Redesigning a minibinder against a ChrB C-terminal domain-containing protein

A protein surface that mixes charged, polar and aromatic groups poses a chemical problem: a binder has to cover the greasy parts without stranding charges or hydrogen-bonding groups away from water. The target here is such a case, a ChrB C-terminal domain-containing protein from a Deltaproteobacteria bacterium. Every structure and effect below is a computed prediction, and no binding has been measured.

Target sequence: MKTKTVYKFLMFVACLWSMTPNSFCGGRQVFATWDSFEVDKCASIWLIKRFIDPSAMFQFHPKGTHITEGIPFDVPDGNLSRNATKSSFEVLLEHYRLNDPALKKIGQVIHDIEINSWGRKKYKESLKVERDIMDIITRNHSDRDVLLEKAIKYFDQLYKEFDSSGRKTPLQ

Starting minibinder, 73 residues: DLKEKILKLLKEFFGEKNPEVYEIFKELIEEAFKNGYDDYEDVFEDVQAKLQDDWELFDEFKAFRRAWIKLEE

The two are predicted to dock like this:
């Protein structure tokens, strides 16, 4: 009801009622990462939940763990991970071919925060977003569920603001 | 003067609580200046690029970058 009913898995009828709540069962993917939080990871989780797979499950491992199950993201051993020129958020946008102008704007803000963090910020929002998310992380570090709930709500609002304020450079 | 300012903040940030990290970053910063970088943005971008494969040090350097940015405000 809350999520759009999109039945793309009709040829997976055998999986409909043989649910395994792990890596893949009836369309649920398990994304795995470390339990250390930064702006990039919070934004990446929001992106996965809102635009990649709303039914995704998340597994969080101690920092430094080599992740061997699920879909690793924002860790050294995965393909969905930051590099010298892109945040993990931007890698996810590219991998899943997300072309939404507001998402690209958020990606540029995350880039300012996580990759271009020493230079003059290209976007006026970058300093505010960094402060607000780091405050959420700091205040809620002992309660991951509350941390993520607040961060997701923050990015929901940021997305609405970028989407509603009009985009100066449409994605083409 | 720029190098001395950076190294002073680095020592204040890491020197007592994580001297091993302090020494690693000090060496990378000094190398960047020796290689001709003379703007803090270029120096720190060079250091960050060398930390790409060590995610723990990368995260520690991000924390230091946030301290530096706060000081520059």
């Amino acid at each position: 009801m809350k999520t759009k009913t999109v039945y793309k898995f009709l040829m997976f009828v055998a999986c409909l009622w043989s649910m395994t709540p792990n890596s893949f069962c009836g369309g649920r993917q398990v994304f795995a990462t470390w339990d250390s939080f930064e702006v990039d990871k919070c934004a990446s989780i929001w992106l996965i939940k809102r635009f990649i797979d709303p039914s995704a499950m998340f597994q969080f491992h101690p920092k430094g763990t080599h992740i061997t199950e699920g879909i690793p993201f924002d860790v050294p051993d995965g393909n969905l991970s930051r590099n010298a020129t892109k945040s993990s958020f931007e890698v996810l946008l590219e991998h899943y071919r997300l072309n939404d102008p507001a998402l690209k704007k958020i990606g540029q803000v995350i880039h300012d925060i996580e990759i271009n963090s020493w230079g003059r910020k290209k976007y006026k929002e970058s300093l505010k977003v960094e402060r607000d998310i780091m405050d959420i992380i700091t205040r809620n570090h002992s309660d991951r569920d509350v941390l993520l709930e607040k961060a997701i709500k923050y990015f929901d609002q940021l997305y609405k603001e970028f989407d509603s304020s009009g985009r100066k450079t449409p994605l083409q | 003067d720029l190098k001395e300012k950076i190294l002073k903040l680095l020592k204040e940030f890491f020197g007592e609580k994580n001297p091993e990290v302090y020494e690693i970053f000090k060496e990378l910063i000094e190398e960047a200046f020796k290689n001709g970088y003379d703007d803090y943005e270029d120096v720190f971008e060079d250091v960050q690029a060398k930390l790409q494969d060590d995610w723990e040090l990368f995260d520690e350097f991000k924390a230091f970058r946030r301290a530096w940015i706060k000081l520059e405000e």

Each step modifies the best design so far, called the reference. Swapped positions belong to the binder, and the residues they contact belong to the target.

Step 1. The first swap is F to M at position 44, in helix 3. The starting design has no reliable placement, so F44 has no contacts to describe. The calculation favors the swap, making this the reference. M44 rests against target W118, and its flexible chain may fit that indole better than a rigid ring does.

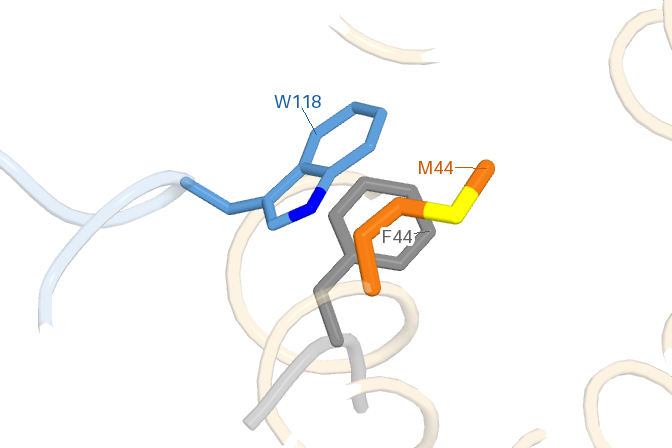
F to M at position 44 beside target W118, with the old side chain gray, the new one orange and target residues blue. In every panel, a dashed line is a polar contact in that particular model; a bond that most other predictions lack is treated as absent in the text.

Step 2. Four swaps come together: E to H at position 41, E to S at 45, F to S at 58 and E to Q at 73. E41 and E45 touch W118 and G119, with E45 hydrogen-bonding to the G119 backbone. F58 leans on R82, and E73 has no steady partner. The set is strongly disfavored, and the binder no longer docks convincingly. The small serines may give up too much contact, but no swap is isolated.

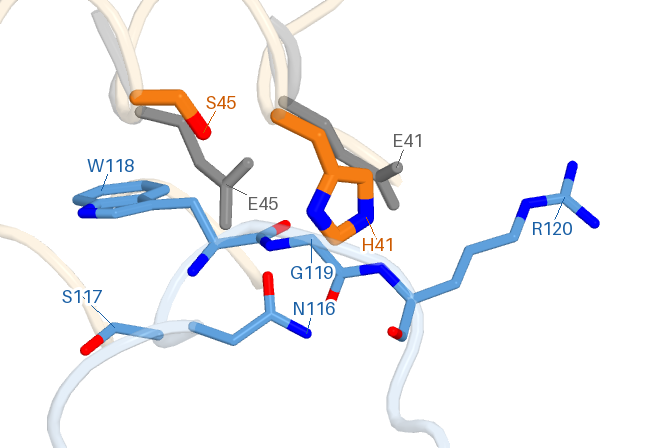
E to S at position 45 and E to H at 41, overlaid on the earlier pose near target W118, G119 and R120.

Step 3. Next is R to E at position 66, in helix 4, where the arginine forms salt bridges with E38 and E130 and touches M134. The calculation is indifferent, so the reference stays. E66 only grazes M134, which suggests that those salt bridges contribute little here.

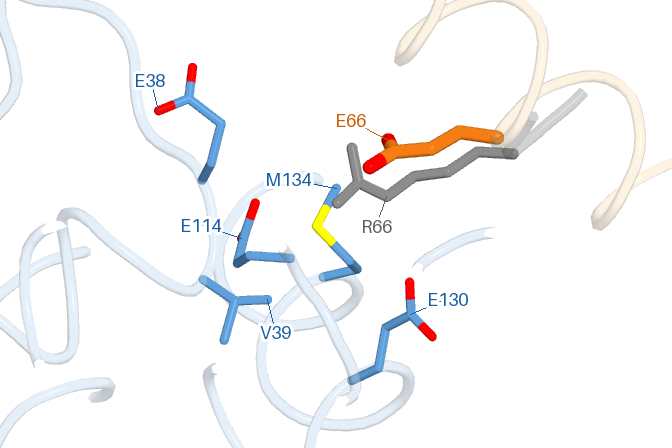
R to E at position 66, with target E38, E130 and M134.

Step 4. E to H at position 41 now comes alone, replacing the glutamate against W118 and G119. It is favored and carried forward. H41 lies against G119 and R120, though binder Q48 loses a hydrogen bond to the I115 backbone. A flat ring may suit this glycine and arginine surface, and the histidine is unlikely to explain step 2 by itself.

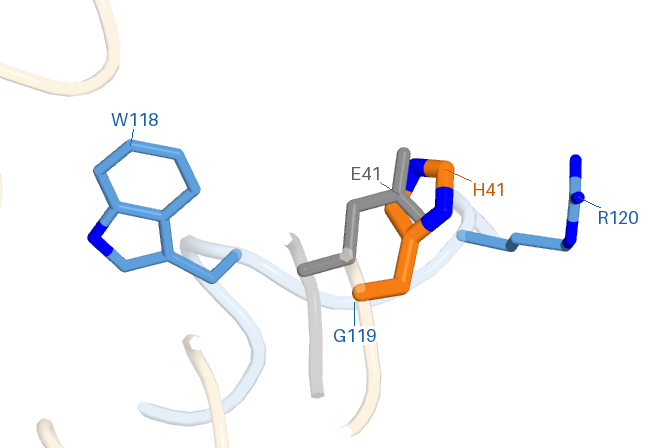
E to H at position 41, with target W118, G119 and R120.

Step 5. The swaps are D to Y at position 39, E to I at 45, W to V at 55 and R to M at 65. D39, in a loop, pairs with R120, while E45 contacts W118 and G119. W55 covers D74, V75, P76, S81 and R82. R65 lies along S117 and W118, bonds to the S117 backbone and pairs with E130. The calculation strongly disfavors the combination and finds no dependable pose. Losing polar links and a large ring together is a plausible cause.

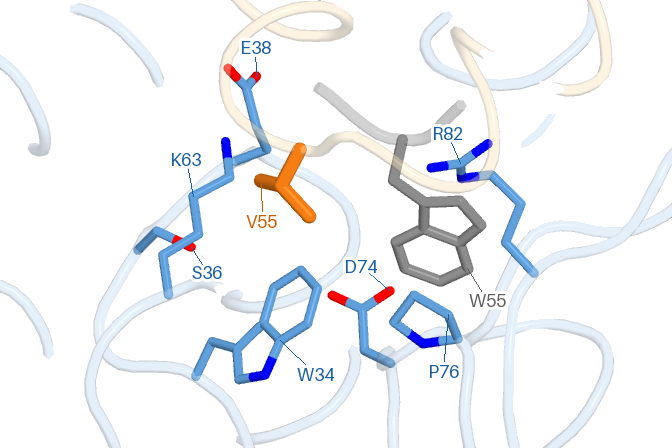
W to V at position 55, overlaid on the earlier pose near target W34, D74, P76 and R82.

Step 6. This step pairs W to F at position 55 with D to A at 59. W55 covers the patch around P76, and D59 pairs with K63 but sits near the like-charged E38. The pair is favored and becomes the reference. F55 touches W34, V75 and P76, A59 has no lasting contact, and binder Q52 gains a backbone hydrogen bond with R82. Either the new ring's fit or relief of repulsion could be responsible.

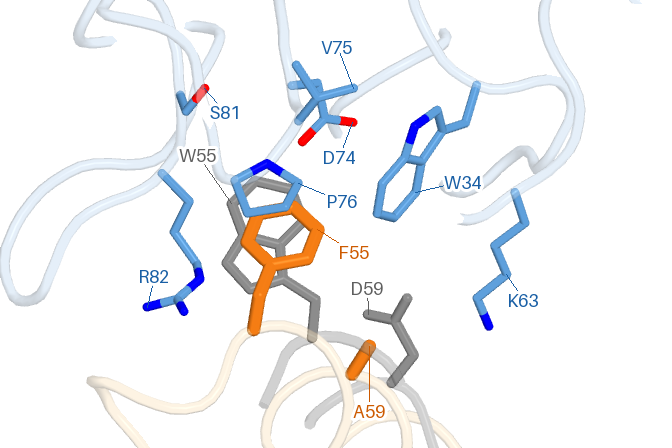
W to F at position 55 and D to A at 59, with target W34, K63, V75, P76 and R82.

Step 7. Q to T at position 48 replaces a helix 3 glutamine that hydrogen-bonds to S117. The calculation disfavors it. T48 just brushes W118, and binder F61 loses its backbone hydrogen bond with that residue. Threonine is probably too short to reach S117.

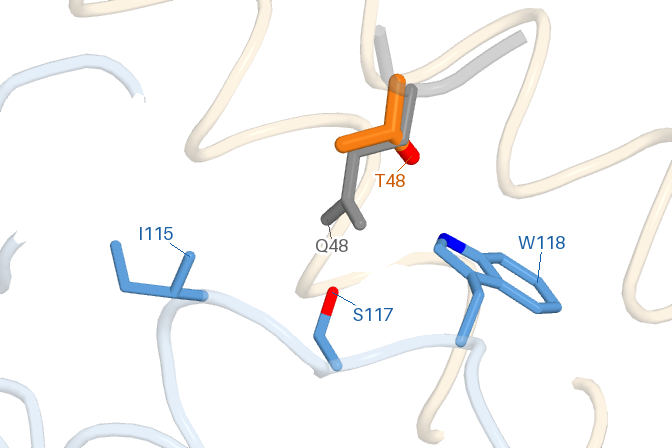
Q to T at position 48, with target I115, S117 and W118.

Step 8. F to H at position 55 changes the ring lying against W34, V75 and P76. This is disfavored. H55 retains only P76, suggesting that a smaller, more polar ring covers this greasy patch poorly.

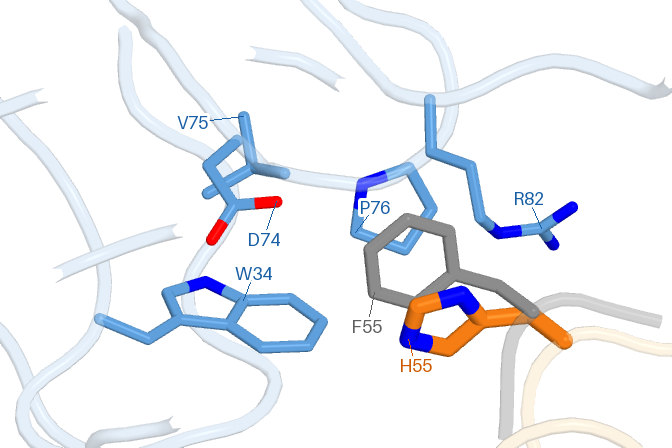
F to H at position 55, with target W34, V75 and P76.

Step 9. F to R at position 61 accompanies R to M at 65. F61 lies against W118 and shares a backbone hydrogen bond with it, while R65 contacts S117, W118 and E130. The pair is heavily disfavored, leaving the binder's placement uncertain. Both the aromatic cover for W118 and the polar link to E130 are removed, and either could matter.

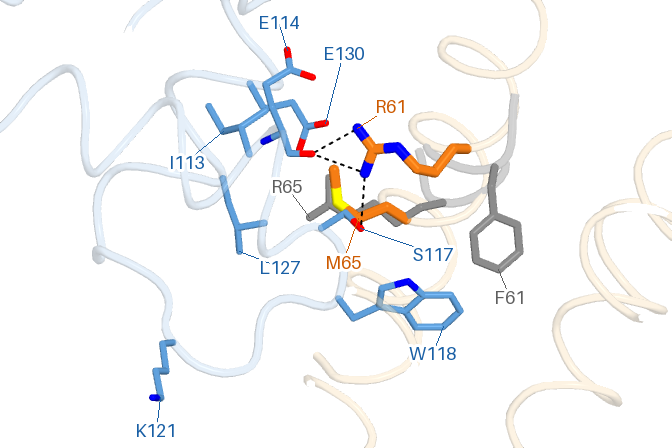
R to M at position 65 and F to R at 61, with target S117, W118, K121 and E130.

Step 10. Here the swaps are M to A at position 44 and Q to T at 52. M44 touches W118, while Q52 touches A84 and has the backbone hydrogen bond with R82. The calculation strongly disfavors them, and no trustworthy complex emerges. Alanine likely leaves a gap beside W118, although threonine, a poor helix former, may share the blame.

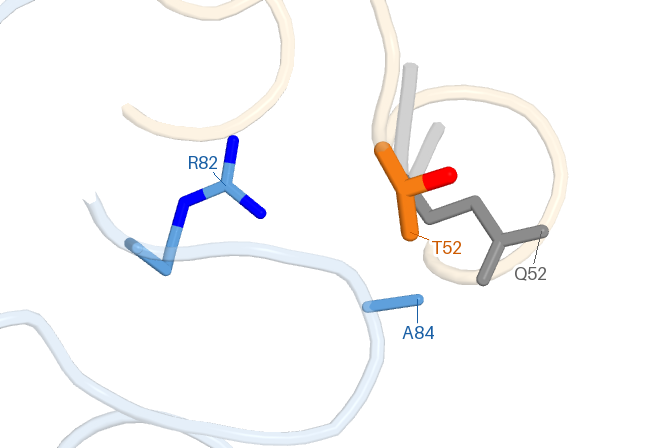
Q to T at position 52, with target R82 and A84.

Step 11. Q to D at position 48 again replaces the partner of S117. It is disfavored by a wide margin. D48 sits against W118 without the S117 bond, and binder F61 again loses its backbone bond. Short reach fits both swaps tried here, and a negative charge against the indole may add to the cost.

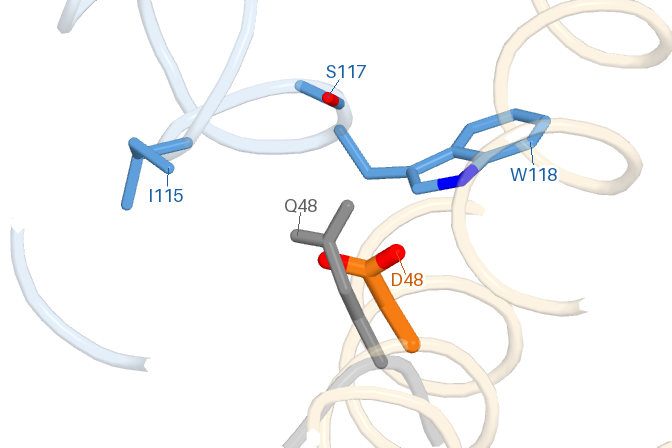
Q to D at position 48, with target I115, S117 and W118.

Step 12. This step combines E to N at position 45, F to W at 55, A to E at 59 and R to W at 65. E45 now touches only G119, F55 contacts W34, V75 and P76, and A59 has no steady partner. R65 contacts S117, W118 and E130, close to the like-charged K121. The calculation favors the set, and all four carry forward. N45 hydrogen-bonds to N116 and the G119 backbone, and W55 adds D74, S81 and R82 to the patch. E59 pairs with R82, despite nearby E38 and E114. W65 lies against S117, W118 and K121 and hydrogen-bonds to E130. Broader coverage and new polar bonds probably help, but the credit is shared.

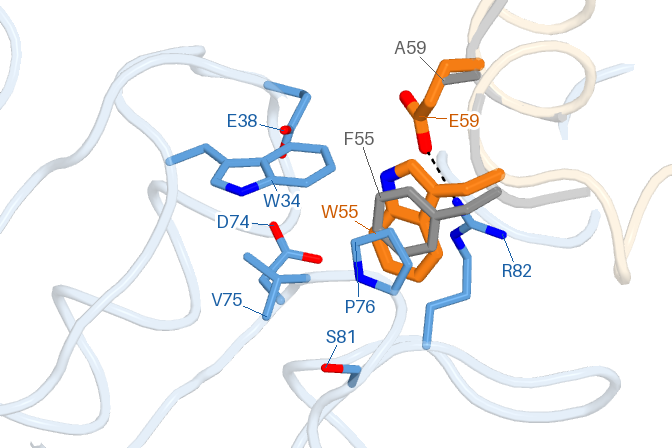
F to W at position 55 and A to E at 59, with target W34, E38, P76 and R82.

Step 13. N to E at position 45 reverses one of those swaps, removing the asparagine bonded to N116 and G119. The reversal is disfavored. E45 touches G119 but makes neither bond. This isolates a benefit of N45, probably because its short amide can both donate and accept hydrogen bonds at the right distance.

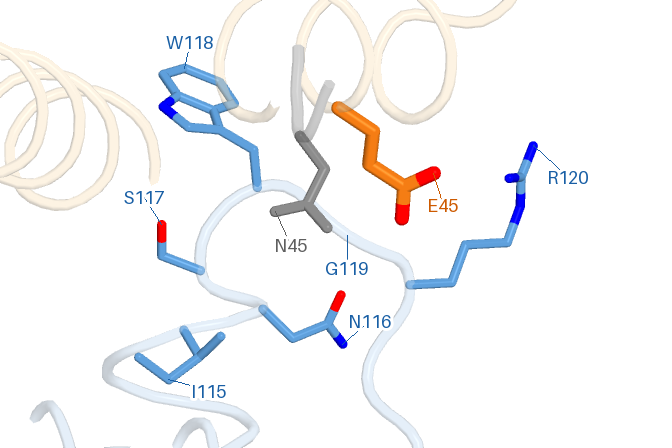
N to E at position 45, with target N116, W118 and G119.

Step 14. Q to V at position 48 comes with W to Y at 65. Q48 bonds to S117, and W65 contacts S117, W118, K121 and E130. The calculation strongly disfavors the pair. V48 scarcely reaches W118, while Y65 keeps the E130 bond but loses K121. Steps 7 and 11 make valine the likelier cause, without clearing tyrosine.

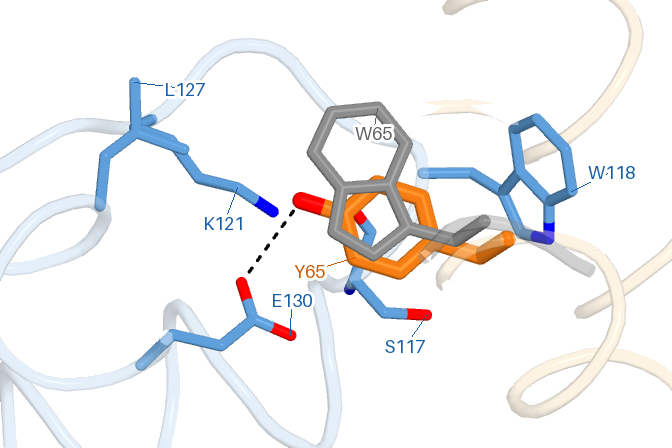
W to Y at position 65, with target S117, W118, K121 and E130.

Step 15. The swaps are N to Q at position 45, F to L at 58, F to L at 61 and R to K at 66. N45 bonds to N116 and G119, F58 touches R82 and I115, F61 lies against W118, and R66 contacts E130 and M134. The set is heavily disfavored. Q45 and L61 touch only W118, without the old hydrogen bonds. L58 moves to N83 and A84, and K66 finds no stable partner. Similar chemistry apparently does not preserve the geometry, though no single swap can be blamed.

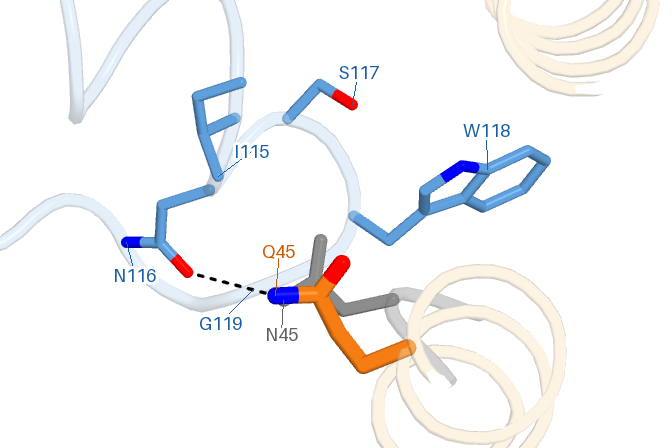
N to Q at position 45, with target N116, W118 and G119.

The best design is the reference from step 12. The calculation favors it far above the start and models its interface confidently. It differs from the start at H41, M44, N45, E59 and W65.

Final sequence: DLKEKILKLLKEFFGEKNPEVYEIFKELIEEAFKNGYDDYHDVMNDVQAKLQDDWELFEEFKAFWRAWIKLEE

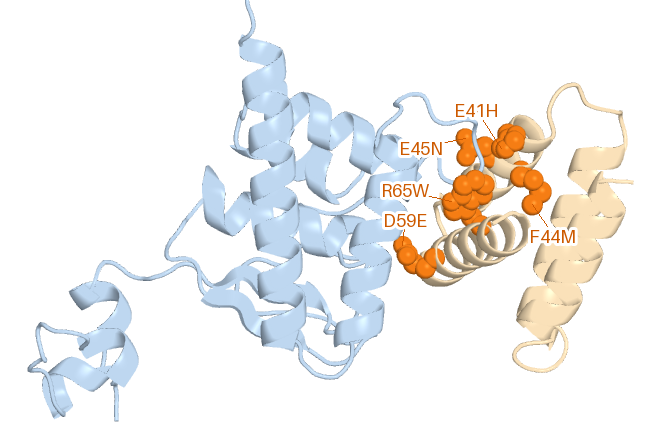
The final complex, with the target pale blue, the binder pale orange and side chains that differ from the start as orange spheres.

The predictions favor a binder that surrounds target W118 with large hydrophobic side chains, here M44 and the aromatic Y40, F61, F64, W65 and W68, although several of these are never tested alone. Along the same target loop they favor asparagine at binder position 45 for N116 and G119, glutamine at 48 for S117, and histidine at 41 against G119 and R120. At the second patch, around target W34, V75 and P76, they favor tryptophan or phenylalanine at binder position 55, with F58 nearby against target R82. The charge at binder position 66 seems to matter little. The changes to avoid, by these predictions, are a short or acidic side chain at 48, glutamate in place of asparagine at 45, histidine at 55, and combinations that strip hydrophobic cover from target W118.